# Reshaping an antibody against the helical face of a YlbF family regulator

The antibody Fv in this study covered a largely helical surface of a YlbF family regulator from Lachnospiraceae, where acidic and basic side chains lay among leucines and a tyrosine. Structures and binding effects alike were computational predictions, with no experimental measurements behind them.

Target sequence: MDEITERVYALTEAMKENRDYQRYLFLEAELQKNRELKKQVDEFRLRNYYLQESDVDLYEAVDEVDREFQELQKIPVVNAYLDAELSVCKMIQRVLETISQEVQIAEPEI

Starting Fv: VH: QVQLQQSGAELARPGASVKLSCKASGYIFGFYSISWVKQRTGQGLEWIGENILILEEIYHNEKFRGKATLTADKSSSTAYVQLSSLTSEDSAVYFCARNGLGHAMAYWGQGTLVTVSA VL: DVLMTQTPLSLPVSLGDQASISCRSSQSILSVYGIIYVEWYLQKPGQSPKLLIYKASNLASGVPDRFSGSGSGTDFTLKISRVEAEDLGVYYCFQFLEVPYTFGGGTKLEIK

Computed backbone of the complex, before any changes:
């Protein structure tokens, strides 16, 4: 295993020890105690992920998803879980942005 | 508006297989689950299973495992149930239904009559 | 499997009467965090089932407020304050806390 790979594993261990990641894991375990609620939340998380990754402005087709999300947020454990997930996503994004800024490949001309 | 349009009536012989379709429109097909429900003439409703498309999981009623196979084709926005080794016990109307968040079966197809006769 | 037992099997009424339909589960439907995965459906003759009530007591969109649902644990009730002709048909309770999901046997609401 080369030195870069060893340091990447050290980084991921630090990320796993992060307070927000530990909170996320705890809330995921709590949420899994209600299988149907966890299923409903996971369906929402994946819908939201696909809509953000599609590079498409959100259209009216998502009105039902937004309304149902508002109902999900009224459940305290779900609200806390989604907040923890967002915090972990932001941490991962900061790591990826730092890597991208510090180790650059010149953009192709065009 | 959400619509589920099911395929036409099927007449089949014992031992054959049939594949019933449920074409969805008015929403992002892969975002929601499709359940299948059986109703024999003059009788109650029986849940067959749920294809949870976005999670790529299927919840099975073990009574129907081996009898009913749930699939879907996202490119055509169509869910399927294939009924194998047909007997007269399989003669029924088969419904498809889409969930809503917090609702098991919020939108229903019109049903497909399957008649199995010798 | 969770058995859902409905009573009565047949409920003859006059238009304008109050109607009450009972559904009893063989085990508690109370989930963690207080969510009750019980629904009520109406199937009119020759039609697909229609969702009336979700989470035991919430009216689905477009359902008149003469319908109400209540209950928790093992006992669930659907009530119609004043029966109208469009309410006639077969009512089913449904649980989806435990796989396999199960319907009650149905209650036929019909004119005396």
């Amino acid at each position: 295993m080369d030195e870069i790979t060893e340091r990447v594993y050290a980084l991921t261990e630090a990320m796993k020890e992060n307070r927000d990641y530990q909170r996320y894991l705890f809330l995921e375990a709590e949420l899994q105690k209600n299988r149907e609620l966890k299923k409903q939340v996971d369906e929402f998380r994946l819908r939201n992920y696909y809509l953000q990754e599609s590079d498409v402005d959100l259209y009216e087709a998502v009105d039902e998803v937004d309304r149902e999300f508002q109902e999900l947020q009224k459940i305290p454990v779900v609200n806390a879980y989604l907040d923890a997930e967002l915090s972990v996503c932001k941490m991962i994004q900061r790591v990826l942005e730092t890597i991208s800024q510090e180790v650059q490949i010149a953009e192709p001309e065009i | 508006q959400v619509q589920l349009q099911q395929s036409g009536a099927e007449l089949a012989r014992p031992g054959a297989s049939v594949k019933l379709s449920c074409k969805a429109s008015g929403y992002i097909f892969g975002f929601y689950s499709i359940s299948w429900v059986k109703q024999r003439t003059g009788q109650g409703l029986e849940w067959i299973g749920e294809n949870i498309l976005i999670l790529e999981e299927i919840y099975h009623n073990e009574k129907f495992r081996g009898k009913a196979t749930l699939t879907a084709d996202k490119s055509s926005s169509t869910a399927y149930v294939q009924l194998s080794s047909l007997t007269s016990e399989d003669s029924a109307v088969y419904f498809c239904a889409r969930n809503g968040l917090g609702h098991a079966m919020a939108y229903w197809g019109q049903g497909t009559l399957v008649t199995v006769s010798a | 499997d969770v058995l859902m037992t409905q009573t009565p099997l047949s409920l003859p009424v006059s238009l304008g009467d109050q109607a009450s339909i009972s559904c009893r589960s063989s085990q508690s439907i109370l989930s963690v965090y207080g969510i009750i995965y019980v629904e009520w459906y109406l199937q009119k003759p020759g039609q697909s089932p229609k969702l009336l009530i979700y989470k035991a007591s919430n009216l689905a969109s477009g359902v008149p407020d003469r319908f109400s649902g209540s209950g928790s644990g093992t006992d669930f009730t659907l009530k119609i304050s004043r029966v109208e002709a469009e309410d006639l048909g077969v009512y089913y309770c449904f649980q989806f806390l435990e796989v396999p999901y199960t319907f009650g046997g149905g209650t036929k609401l019909e004119i005396k």

Binder residues are marked HC (heavy chain) or LC (light chain) and numbered sequentially along each chain. Unmarked residues belong to the target. Each variant was built on, and compared with, the incumbent: the best design up to that point.

## HC I to E at position 54, HC L to Y at position 55, LC I to N at position 35

Predicted affinity was far lower, and no reliable pose emerged. HC I54 had rested against E43, L46, R47 and Y50, HC L55 against D42 and E43, and LC I35 against L37. Trading two isoleucines for polar residues may have cost hydrophobic packing.

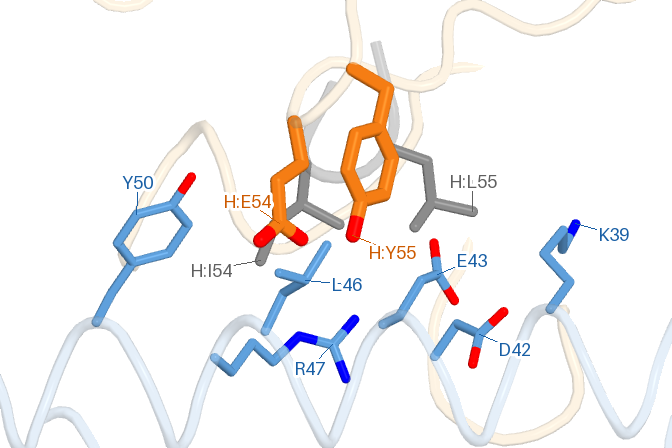
HC E54 and HC Y55 overlaid on the incumbent's pose near E43, L46 and Y50, with old side chains gray, new ones orange and target residues blue. Here and below, any dashes link polar atoms that lie close in one sampled model; a bond that most other predictions lack is treated as absent in the text.

## HC E to Q at position 50, HC Y to H at position 107

Predicted binding was essentially unchanged. The salt bridge from HC E50 to K39 became a hydrogen bond, suggesting that a neutral partner could serve. HC position 107 made no lasting contact with either residue.

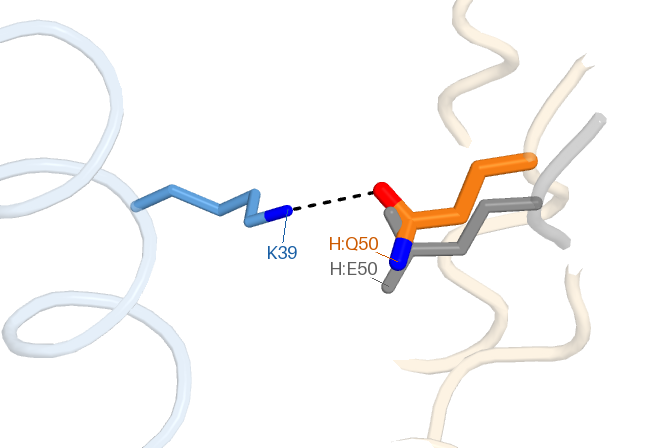
HC Q50 beside K39.

## HC L to H at position 55, LC S to D at position 31

This variant ranked worse. HC H55 hydrogen-bonded to D42 in place of the leucine's packing, while LC D31 kept the bond to N34. The pose shifted and HC I54 left R47 and Y50, a loss the new bond apparently could not repay.

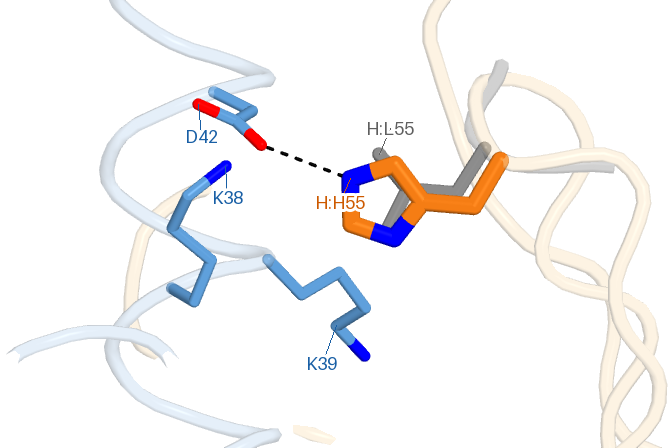
HC H55 near K39 and D42, with the old binder overlaid on the new pose.

## HC I to H at position 54, LC V to S at position 32, LC Y to R at position 37

Predicted binding was sharply reduced, leaving no dependable pose to inspect. Besides HC I54's packing, the substitutions put at risk LC V32's contact with K33 and LC Y37's contacts with N34, E36 and L37.

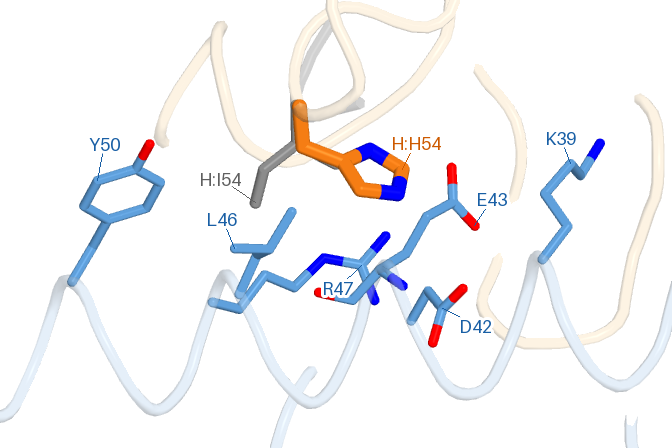
HC H54 overlaid on the incumbent's pose near E43, L46, R47 and Y50.

## HC Y to F at position 32, LC I to T at position 35, LC F to W at position 96

These substitutions were predicted to impair binding. Both new aromatics kept their predecessors' partners, but the smaller LC T35 lost L37. That gap may have mattered, as may the LC hydrogen bonds lost at E30 and R35.

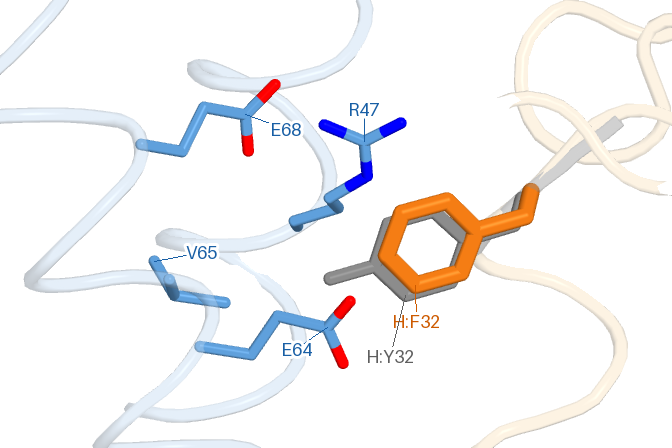
HC F32 near R47, E64 and E68.

## HC F to D at position 31, HC Y to W at position 32, HC L to H at position 101

The variant ranked far worse, and its pose was uncertain. HC F31 had lain against R47, Y50 and L51, a broad surface that a small, charged aspartate would probably cover poorly. The other substitutions altered residues that had touched R47, E64 and E68.

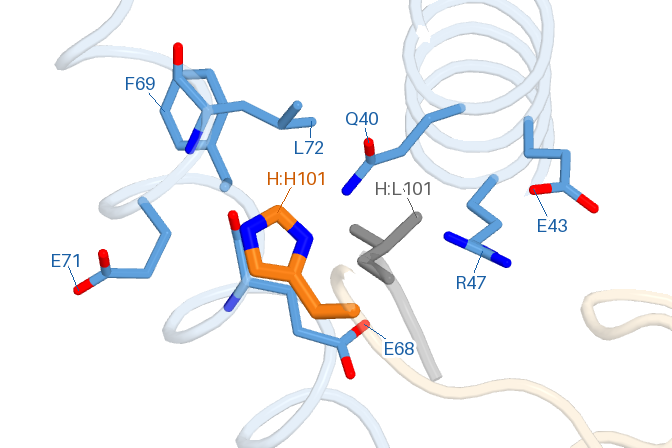
HC H101 overlaid on the incumbent's pose near E68, E71 and L72.

## HC L to I at position 55, HC Y to F at position 59, HC G to N at position 102

Predicted affinity was lower. HC I55 touched L46 instead of D42 and E43, HC F59 only grazed K39 where tyrosine had packed, and HC N102 added little. Side-chain shape seemed to count even among close chemical relatives.

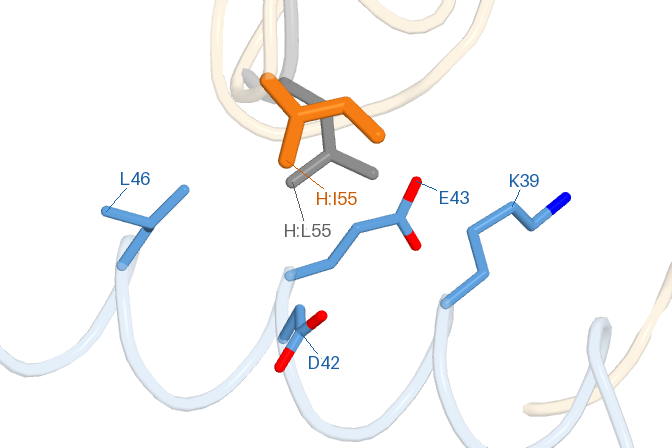
HC I55 near D42, E43 and L46.

## HC N to H at position 99, HC L to K at position 101, LC F to N at position 96

A large drop in predicted binding followed, with no trustworthy pose. HC L101 had packed against E68 and LC F96 against E36. Lysine and asparagine might look suitable beside glutamates, but those contacts had been made by nonpolar side chains.

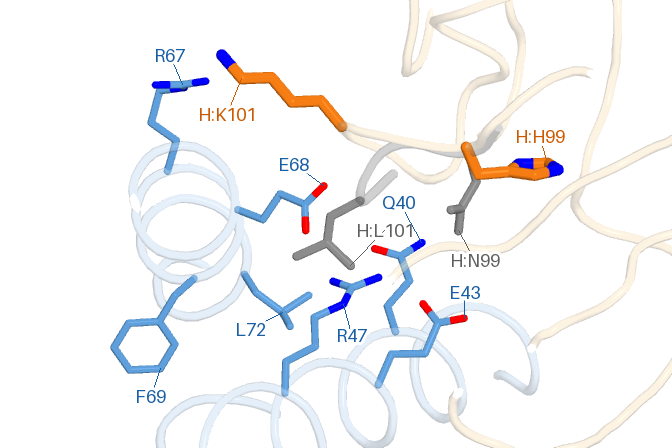
HC K101 and HC H99 with nearby E43, R47 and E68.

## HC L to D at position 55, HC G to P at position 100, LC F to L at position 96

This combination ranked much worse and yielded no credible pose. Aspartate could have been repelled by D42 and E43, proline could have constrained the HC loop, and LC position 96 lost the ring that had met E36.

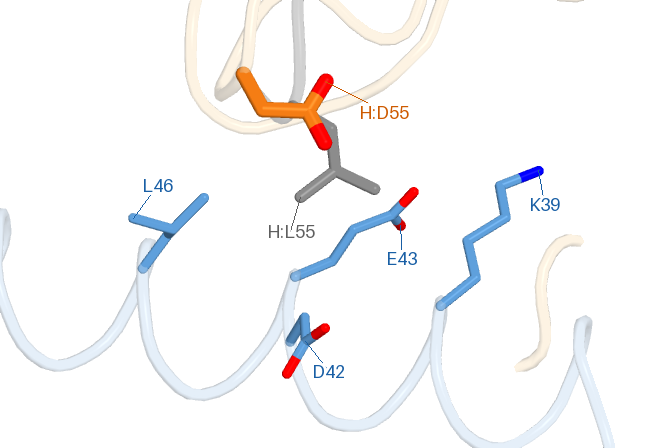
HC D55 with D42, E43 and L46.

## HC G to E at position 100, LC Y to H at position 33, LC V to I at position 99

Predicted binding was improved, and this variant became the incumbent. LC H33 retained the hydrogen bond to E30's backbone and the packing on V77, and added L37. The longer LC I99 settled against R35, which valine had only brushed. HC E100 made no stable contact, so fuller LC packing was a plausible explanation.

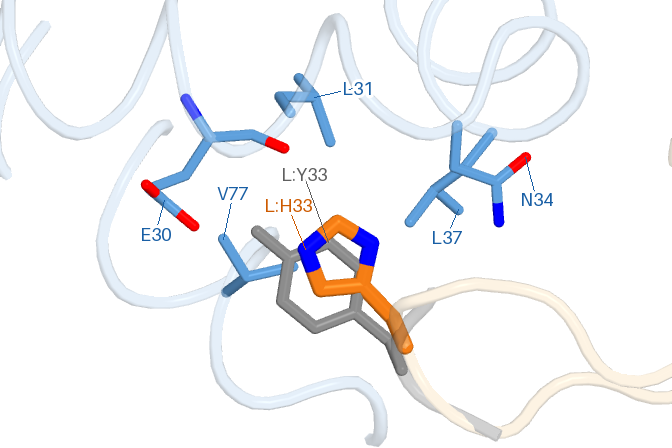
LC H33 among E30, L37 and V77.

## HC I to R at position 52, HC Y to R at position 59

The pair was predicted to impair binding. Both arginines formed salt bridges with E36, and HC R52 also with E43. However, HC R59 sat near the like-charged K39, which lost its bridge to HC E50 while gaining one to HC E57. This mixed-charge patch seemed ill suited to extra positive charge.

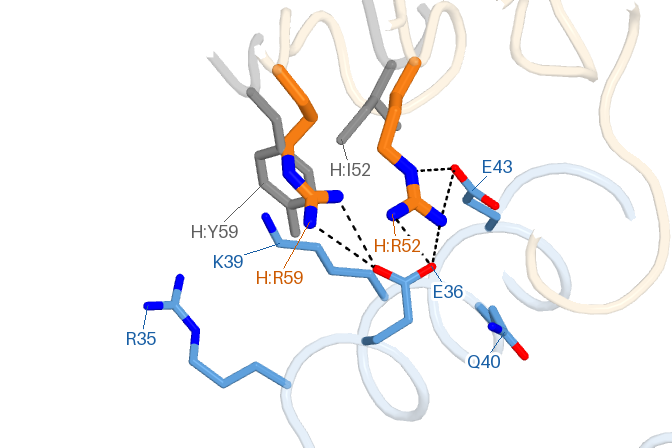
HC R52 and HC R59 near E36, K39 and E43.

## HC Y to F at position 59, HC H to R at position 103

The variant ranked worse. HC R103 bridged E36 and E43, where histidine had packed on E36, but it also approached K39. HC F59 lost contact with R35, as did LC L97 and LC Y101. Repulsion and a looser hold on R35 were both possible causes.

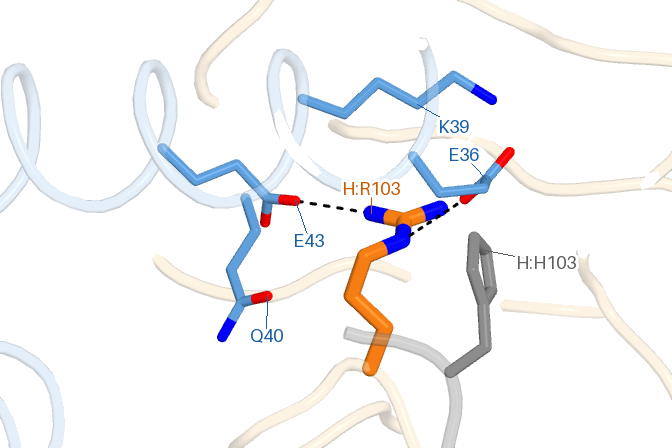
HC R103 near E36, K39 and E43.

## HC I to R at position 54, LC S to L at position 31

Predicted affinity was much lower, with no convincing pose. Arginine put positive charge where HC I54 had touched L46, R47 and Y50, and leucine could not reproduce the side-chain hydrogen bond from LC S31 to N34.

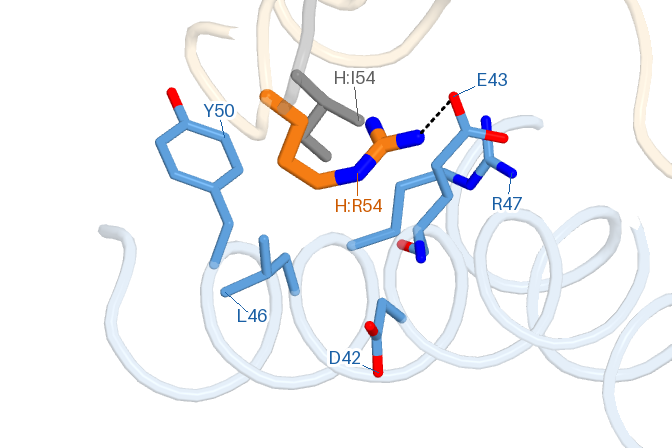
HC R54 with E43, L46, R47 and Y50.

## HC S to V at position 33, HC I to Y at position 54, LC H to E at position 33

Predicted binding was reduced, and the pose moved. HC V33 lost serine's hydrogen bond to E43, HC Y54 lay toward K39 and D42 rather than R47 and Y50, and LC E33 exchanged E30 and V77 for N34 and I75. The new contacts apparently did not replace the old fit.

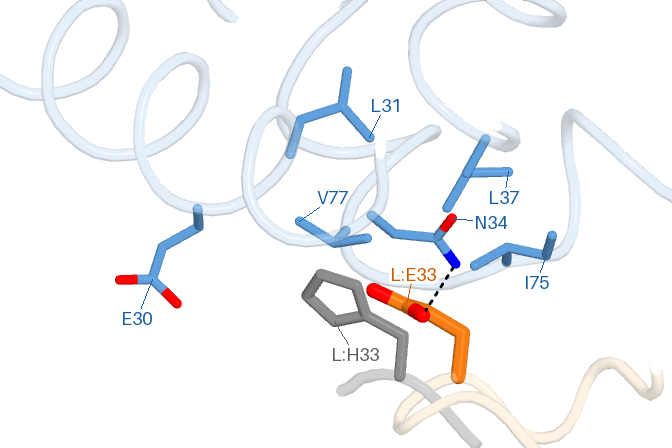
LC E33 near N34, L37 and I75.

## HC F to G at position 31, HC L to M at position 55, HC N to Y at position 99

This variant ranked far worse. HC G31 kept the backbone hydrogen bond to R47 but had no side chain to cover R47, Y50 and L51, probably a costly loss. HC M55 also gave up K39, and HC Y99 found no steady partner.

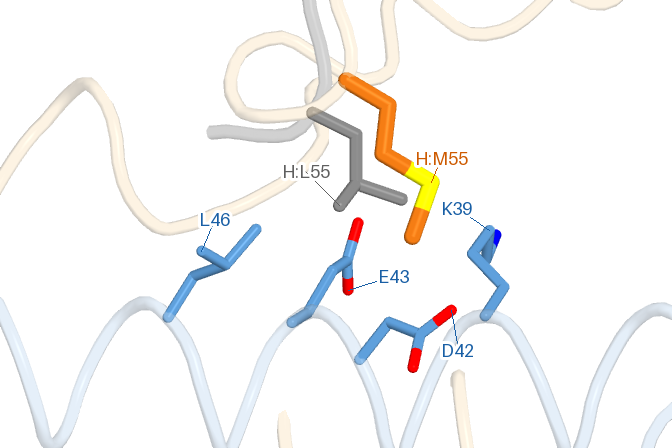
HC M55 near K39, D42 and E43.

## HC H to I at position 103, LC I to L at position 29, LC Y to F at position 37

Predicted affinity was higher, making this the incumbent. LC F37 lost tyrosine's hydrogen bond to N34 but packed against E36 and L37. Neither HC I103 nor LC L29 touched the target consistently, although HC L101 gained Q40 and L72. The benefit may have been partly indirect, through loop positioning.

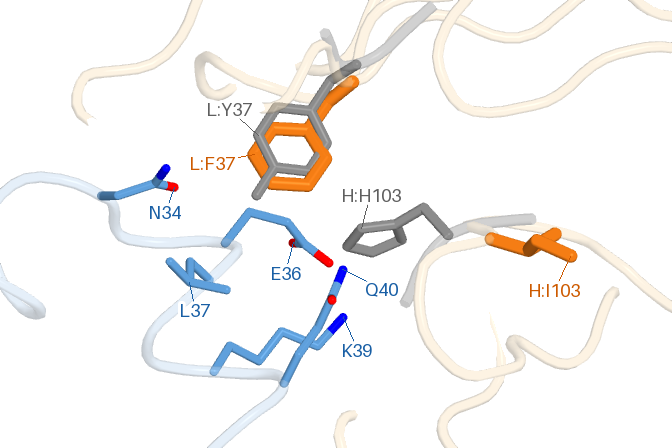
LC F37 and HC I103 with N34, E36, L37 and K39.

## HC A to L at position 104, LC V to Y at position 32

The variant ranked better and took over as incumbent. LC Y32 packed on K33, as valine had, and restored a backbone hydrogen bond to N34. HC L104 merely skimmed K39, while the backbone of HC G102 gained a bond to Q40. A ring can lie well along lysine's carbon chain, though neither substitution was tested alone.

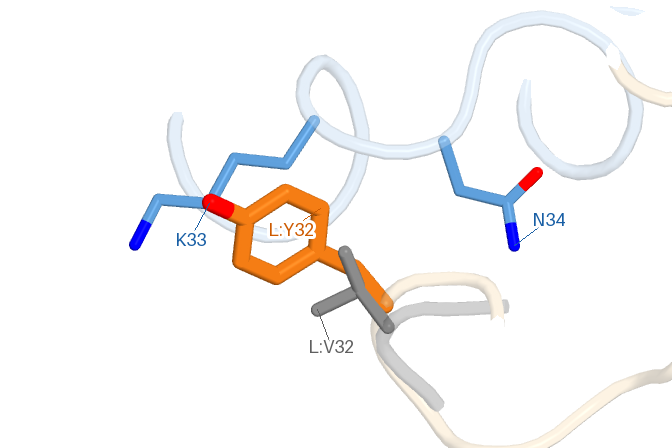
LC Y32 beside K33 and N34.

## HC N to R at position 99, LC H to W at position 33, LC Y to E at position 101

These changes were predicted to impair binding severely. HC R99 traded a hydrogen bond to E43 for proximity to K39, and LC E101 traded bonds to R35 and E36 for proximity to E36. Since LC W33 kept E30 and V77, the two like-charge pairings were the likelier causes.

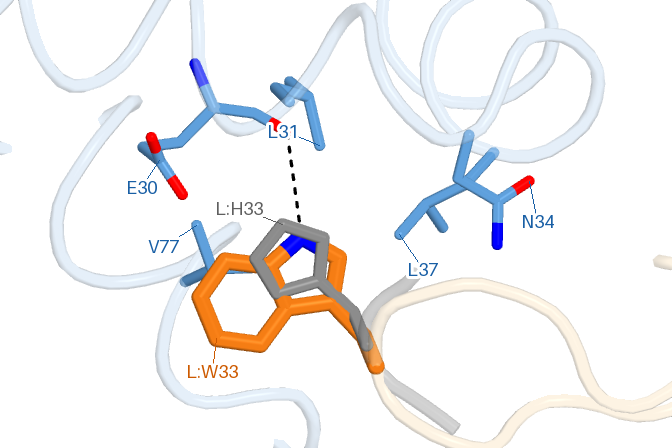
LC W33 near E30 and V77.

## What the predictions favored

The best design was the incumbent that introduced HC L104 and LC Y32. It also carried HC E100 and I103, and LC L29, H33, F37 and I99. It ranked far better than the start, with moderate confidence in its modelled interface.

Final Fv: VH: QVQLQQSGAELARPGASVKLSCKASGYIFGFYSISWVKQRTGQGLEWIGENILILEEIYHNEKFRGKATLTADKSSSTAYVQLSSLTSEDSAVYFCARNELGILMAYWGQGTLVTVSA VL: DVLMTQTPLSLPVSLGDQASISCRSSQSLLSYHGIIFVEWYLQKPGQSPKLLIYKASNLASGVPDRFSGSGSGTDFTLKISRVEAEDLGVYYCFQFLEIPYTFGGGTKLEIK

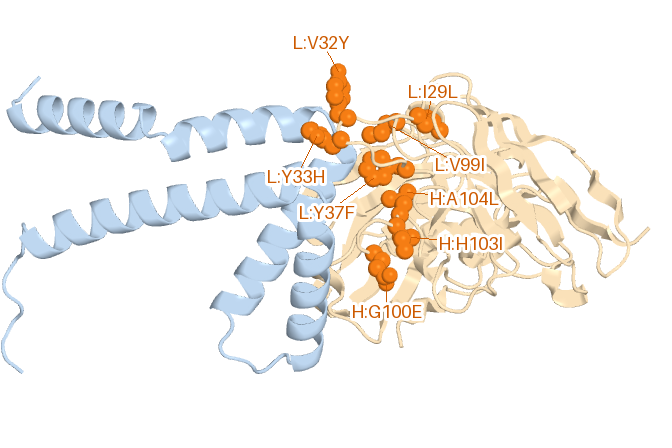
The final complex, with the target pale blue, the binder pale orange and side chains that differ from the start as orange spheres.

Because substitutions came in groups, preferences at single positions remained inferences. On the HC, the predictions favored an aromatic F31 over R47, Y50 and L51, aliphatic I54 and L55 along the helix from K39 to Y50, and L101 against E68, E71 and L72. Every variant that replaced one of these ranked worse. HC Y59 suited R35 and K39, the small polar HC N99 suited E43, and HC position 50 tolerated glutamate or glutamine.

On the LC, they favored rings at positions 32, 33, 37 and 96 along the stretch from E30 to L37, isoleucines at 35 and 99 against L37 and R35, and hydroxyls at 31 and 101 for bonding to N34, R35 and E36.

They disfavored stripping away nonpolar side chains, adding arginine near K39, and placing acids against E36 or D42 and E43. On this highly charged surface, the models rewarded close packing and well-placed hydrogen bonds more than additional salt bridges.